# Minibinder variants against a DUF1289 domain-containing protein

A lone phenylalanine is the only aromatic residue in a mostly helical site on the target, a DUF1289 domain-containing protein from Pseudomonadota. Variants of a 92-residue minibinder were ranked against this target, each compared with the best design up to that point, the current lead. All structures and binding outcomes here came from computation, and none was measured.

Target sequence: MTKKPDCTSAMQSLITEVRSDFPFNVPEANICGISCVGCPKKLLEIVDTELCDWESKLNNDVVPKLGEISQLGKLCKNVRRGLKRNGLVE

Starting binder: SPLRVNYGFGFLVRHFADEDTVALYERGADEIGDNDSDDPDVIIEIVRRAAKRGIEVTEEQVRAIVEEAAEVGLRRDLARLRRELLAIARAQ

Structure prediction before any mutation:
């Protein structure tokens, strides 16, 4: 018996961490600066859409599967790489 | 800069493995600066680095890490991952 949270709690934690880490509140003019590689506005929109979708599902008592948590995490990790190339995260 | 980008395999270890396994994995991950890779070679290196620092790696912890890897779909590499990690544990 390990100390495993349920998948709902893990997904909530993932969403919270991403929203804390990603620059969703940065004005659009500051998102695409002098060197805009990979269109960080679109990257942020993609992630925000997925987070909102999962927040809605969680609010409707949908229990995420482990693979779905992993897929969302992978998406966020890939987007973060693009944001870092644009200087928007450390 | 958070080297603790914790959305992939490291996230699963942190949230689903027991405390001793988490501590082992995070110690090795700190050594290489990557705690979140799904790459079996990186996962093996993380555990190897923890062992190199004198942290005990047990067969039970290896099973836990392999079980989390199976959950993220590393099926083609599970046998190799298990073999290499068991070799690290048994070398202690």

## 1. V72→T

The binder mutation V72→T improved the modelled interface and was carried forward. The starting design had no reliable placement on the target, whereas this variant settled with its loop residue T72 just grazing target S70. Threonine swaps a methyl group of valine for a hydroxyl, which may suit a polar neighbour, though so faint a contact hardly explains the gain.

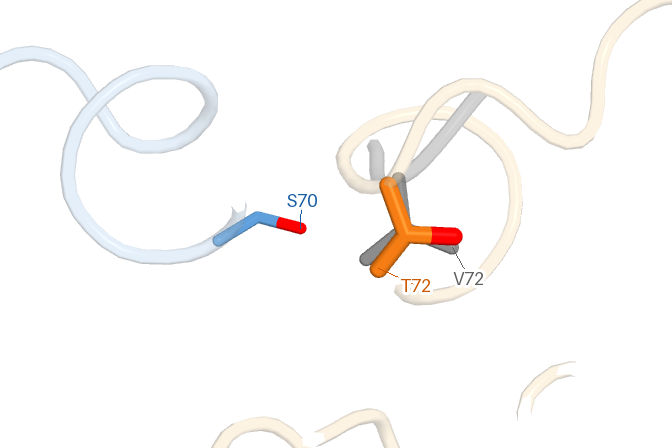
Binder V72→T beside target S70, with the old side chain in gray, the new one in orange and target residues in blue. The close-ups each come from a single predicted structure, whose polar contacts are dashed; the text counts only contacts that most of the models share.

## 2. F16→L

F16→L scored far below the current lead. In the lead, F16 of binder helix 1 rested against target P5, C7, A10 and L66, a largely nonpolar patch. With leucine, no dependable complex emerged, suggesting that hydrophobicity alone could not replace the broad, flat ring.

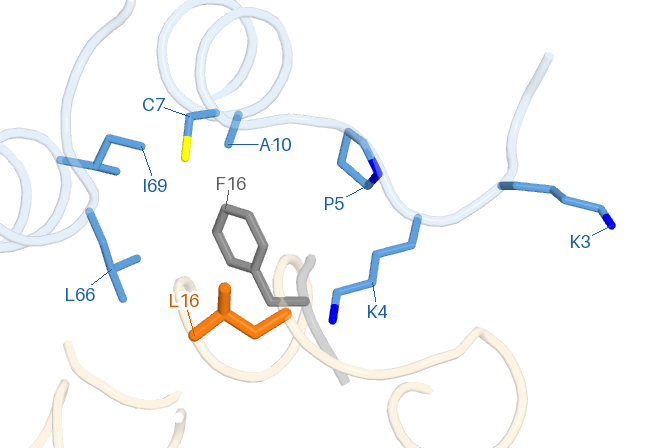
Binder F16→L, shown with target residues including P5, C7, A10 and L66.

## 3. H15→R

H15→R brought a large predicted loss. The histidine, in binder helix 1, had only brushed target P5, S13 and E17, yet the arginine variant could not be placed reliably. Those light contacts do not account for the size of the loss.

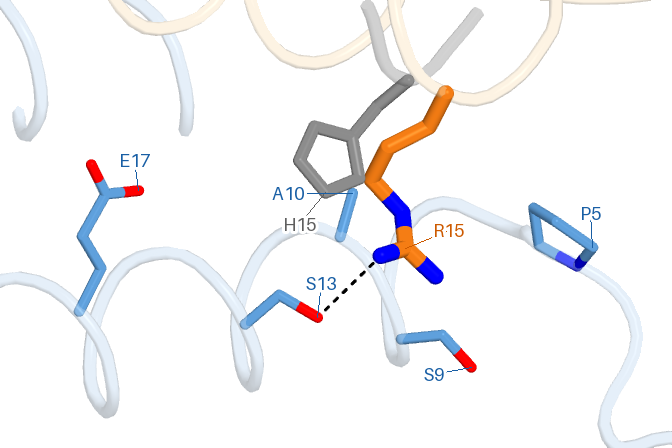
Binder H15→R near target P5, S9, A10, S13 and E17.

## 4. V5→D

With V5→D, predicted binding was sharply reduced. The binder's loop valine had leaned on target R80, and aspartate left the binding mode uncertain. Although an acid might pair with arginine, the loss of nonpolar surface or repulsion from nearby target D21 may have mattered more.

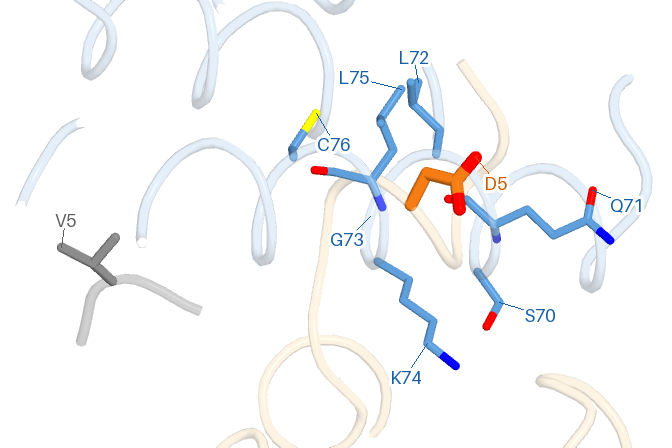
Binder V5→D laid onto the earlier design's pose, with target residues S70 through C76 drawn.

## 5. D36→S

The D36→S variant was predicted to bind much more weakly. From a binder loop, D36 had held target K77 through a salt bridge and a backbone hydrogen bond. The serine variant found no settled position, probably because a neutral hydroxyl could not replace the charge pairing.

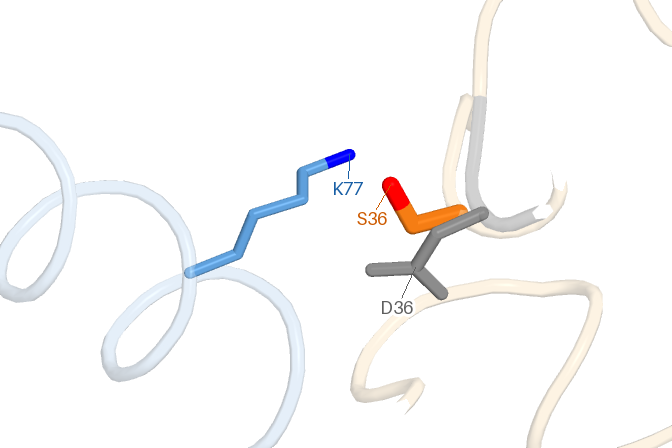
Binder D36→S next to target K77.

## 6. F16→W

F16→W made the modelled interface deteriorate severely. Phenylalanine's fit against target P5, C7, A10 and L66 gave way to an ill-defined complex. Tryptophan is also aromatic, so the patch seemed to select for size and shape, and the larger ring system may not have fitted.

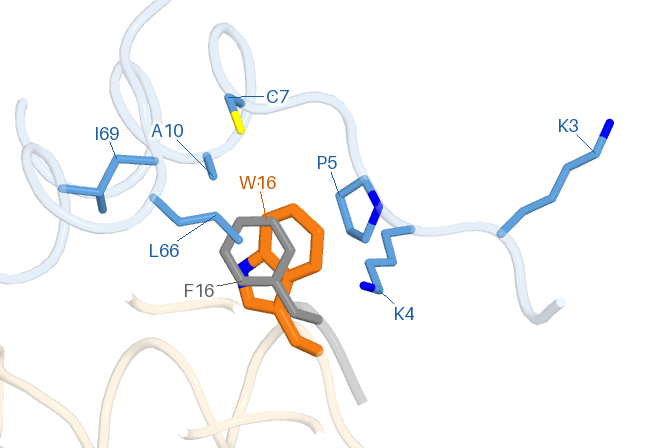
Binder F16→W among target residues including P5, C7, A10, L66 and I69.

## 7. Y7→I

Y7→I scored far below the current lead. This binder loop tyrosine had nestled among target L14, E17, V18, D21, F22, G73, C76 and K77, and hydrogen-bonded to D21. Isoleucine yielded no trustworthy placement. Short, branched and without a hydroxyl, it presumably could neither fill the space between the target helices nor make the polar link.

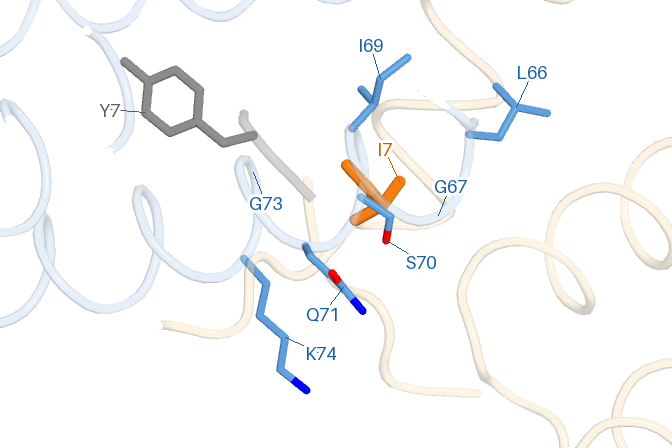
Binder Y7→I superimposed on the earlier design's pose, with target residues including I69, S70, G73 and K74.

## 8. D18→E

D18→E left predicted binding essentially unchanged, and the current lead stayed. The binder's loop aspartate had skimmed target K3, and glutamate skimmed target T2 instead. Elsewhere, binder V5 lost its packing against target R80. Exchanging similar acids at the rim of the interface appeared to matter little.

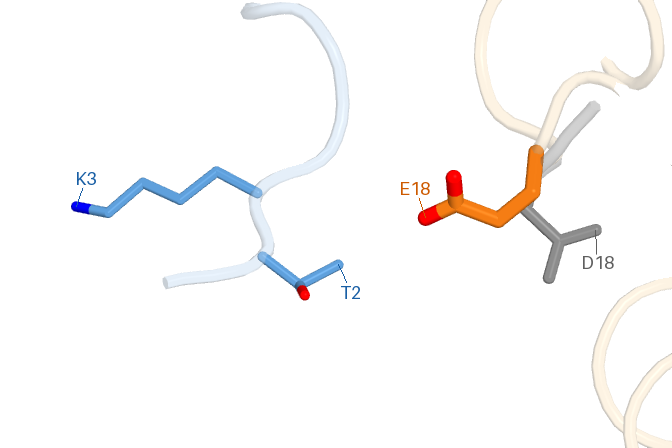
Binder D18→E near target T2 and K3.

## 9. E71→R

E71→R produced a predicted loss. In binder helix 4, E71 had lain against target L66, probably through the nonpolar stem of its side chain. Arginine made the docking uncertain, perhaps because it put a positive charge near target K4.

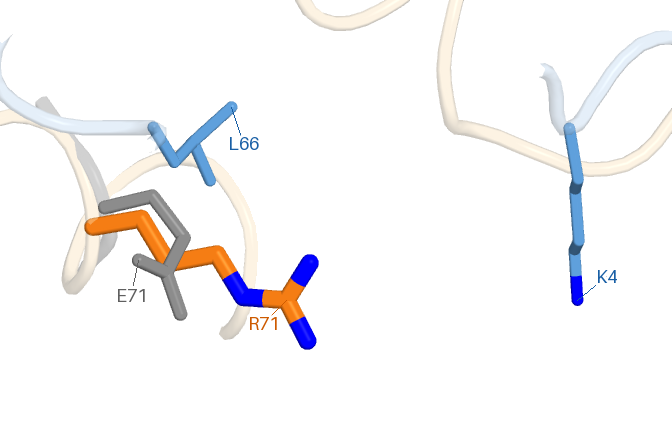
Binder E71→R with target K4 and L66.

## 10. F16→A

F16→A greatly reduced predicted binding. Alanine removed the ring that had covered target P5, C7, A10 and L66, and the binder no longer took a clear position. A methyl group likely left most of that patch bare.

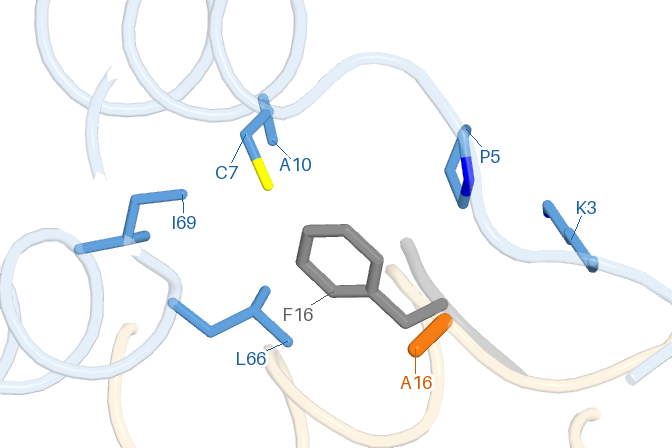
Binder F16→A laid onto the earlier design's pose, near target K3, P5, C7, A10, L66 and I69.

## 11. F11→V

After F11→V, the modelled interface deteriorated greatly. F11 had reached from binder helix 1 to target L14 and I69, and the valine variant had no convincing bound arrangement. Valine was probably too short to bridge those hydrophobic side chains, and its branching is also less favourable in a helix.

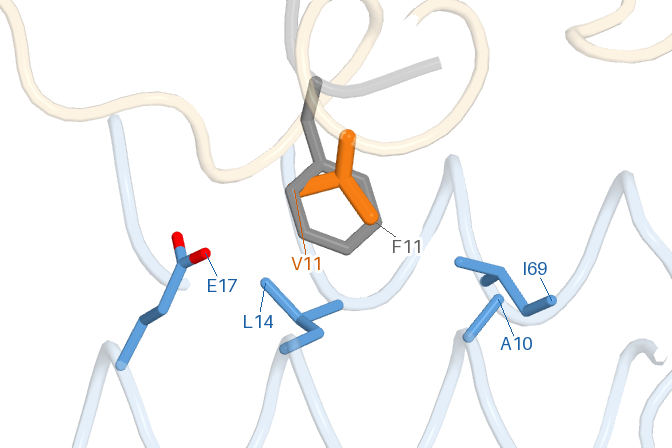
Binder F11→V facing target A10, L14, E17 and I69.

## 12. N6→H

The N6→H variant was predicted to bind more weakly. The binder's loop asparagine had made only glancing contact with target E17, but histidine left the complex unresolved. The contacts offer no clear reason.

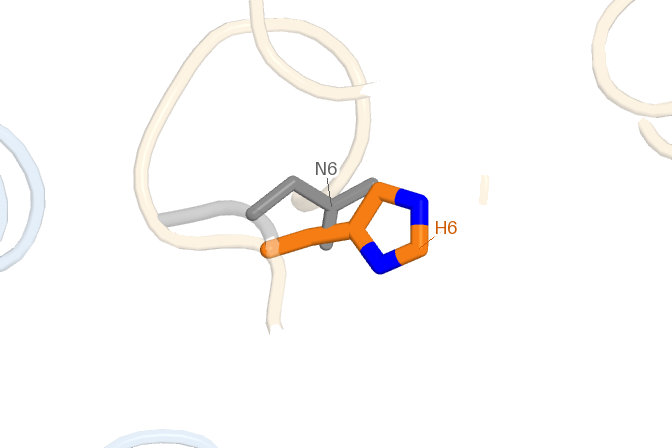
Binder N6→H, with no target residue close enough to be drawn.

## 13. F16→D

F16→D caused a large predicted loss. The ring's packing against target P5, C7, A10 and L66 was replaced by no reliable binding mode. Burying a carboxylate on a nonpolar patch is costly, but the losses with leucine, tryptophan and alanine suggest that the missing phenylalanine shape was the shared problem.

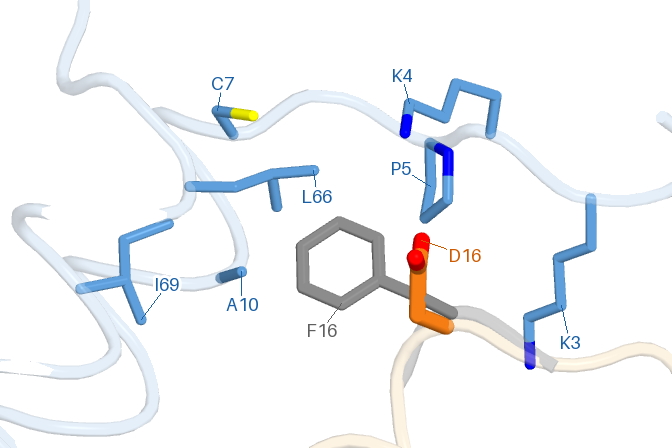
Binder F16→D overlaid on the earlier design's pose, with target residues including P5, C7, A10 and L66.

## 14. Y7→H

With Y7→H, the design scored far below the current lead. Tyrosine had spanned from target L14 and V18 to C76 and K77 while bonding to target D21, and the histidine variant could not be positioned with any certainty. As with isoleucine, the likely shortfall was the lack of a large ring with a hydroxyl at its tip.

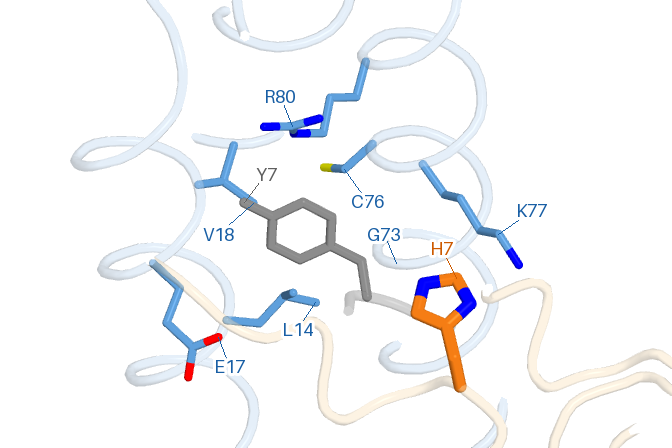
Binder Y7→H laid onto the earlier design's pose, among target L14, E17, V18, G73, C76, K77 and R80.

## 15. V5→Y

The V5→Y variant was predicted to bind more tightly and became the current lead, retaining T72. Where the loop valine had met only target R80, tyrosine lay against both D21 and R80. Its longer reach and flat face plausibly suited these charged side chains. The gain came even though binder Y7 stopped packing against target E17.

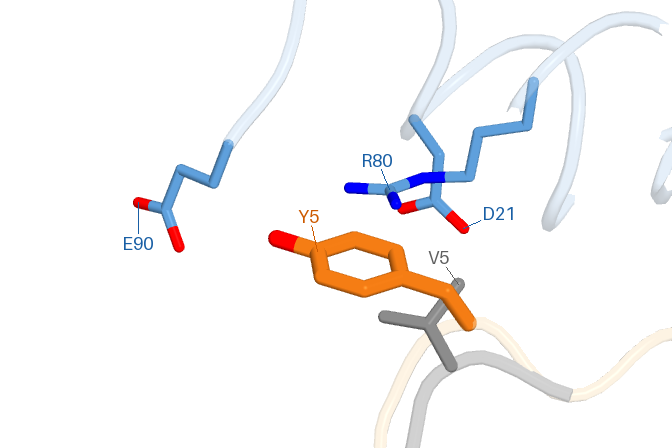
Binder V5→Y with target D21, R80 and E90.

## 16. G73→D

G73→D improved predicted binding and joined T72 and Y5 in the current lead. The glycine, in binder helix 5, had scarcely reached target K74. Aspartate formed a salt bridge with that lysine and a hydrogen bond to target Q71. The gain probably came from supplying a complementary charge where there had been no side chain.

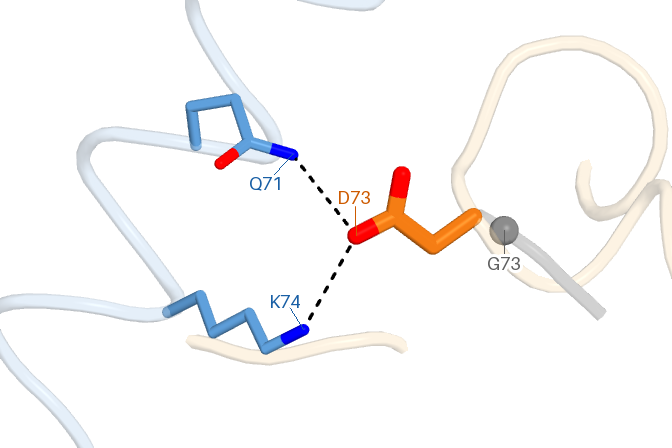
Binder G73→D beside target Q71 and K74.

## 17. Y5→E

Y5→E led to a steep predicted loss, so tyrosine was kept. The ring had rested on target D21, whereas glutamate made no lasting contact with the target. Together with the aspartate in round 4, this suggests that an acid at binder position 5 sacrifices packing and is repelled by D21, despite the nearby target R80.

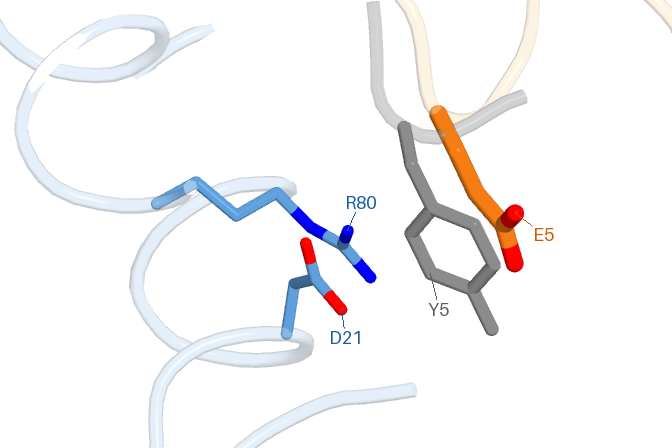
Binder Y5→E near target D21 and R80.

## 18. E68→L

E68→L scored above the current lead and was kept. In binder helix 4, glutamate had lightly touched target K4 and L66, and leucine only grazed L66. Elsewhere, binder H15 gained packing against target A10. A nonpolar side chain may have suited the surroundings of L66 or let helix 1 settle differently, but the direct contact explains little.

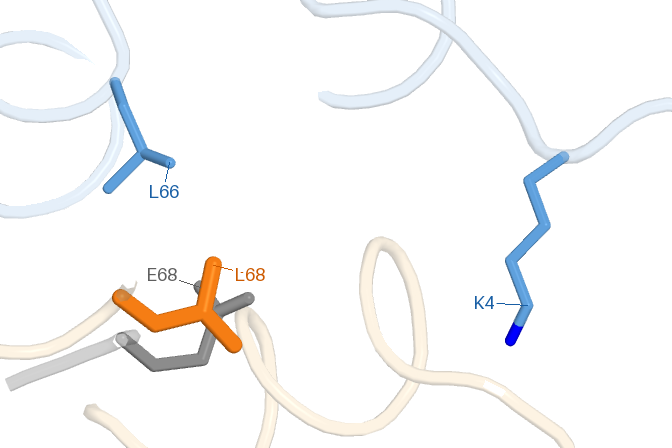
Binder E68→L with target K4 and L66.

## The overall best design

The design from round 18, carrying V5→Y + E68→L + V72→T + G73→D, was the best overall. It scored far above the start and had a well-defined predicted interface.

Final binder: SPLRYNYGFGFLVRHFADEDTVALYERGADEIGDNDSDDPDVIIEIVRRAAKRGIEVTEEQVRAIVELAAETDLRRDLARLRRELLAIARAQ

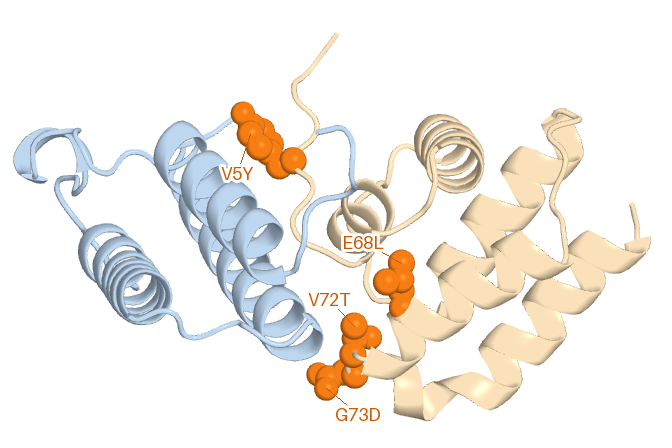
The whole final complex, with the target in pale blue, the binder in pale orange and side chains that differ from the start as orange spheres.

## What this target wants from a binder

The predictions favoured a core of closely fitted aromatic side chains. In the final model, binder Y7 sat among target L14, V18, F22, G73, C76 and K77 and hydrogen-bonded to D21. Binder Y5 also bonded to target D21 and packed against R80. Binder F11 covered target A10, S13, L14 and I69, while binder F16 covered target D6, C7, A10, L66 and I69. Beside them, binder L12 met target L66 and I69, and binder H15 met target A10.

Around that core, the models favoured acids facing the target's lysines, with binder D36 at target K77 and binder D73 at target K74 and Q71. Binder D38 and R14 formed salt bridges with target K77 and E17 respectively, although neither they nor L12 were varied. Near target L66 and S70, the preferred binder residues were a nonpolar L68, an acidic E71 and a small, polar T72.

The predictions argued most strongly against shrinking binder Y7 or F11, giving F16 a smaller, larger or charged replacement, placing an acid at position 5, exchanging D36 for serine or putting arginine at position 15. Arginine at binder position 71 and histidine at position 6 were also disfavoured, though less severely.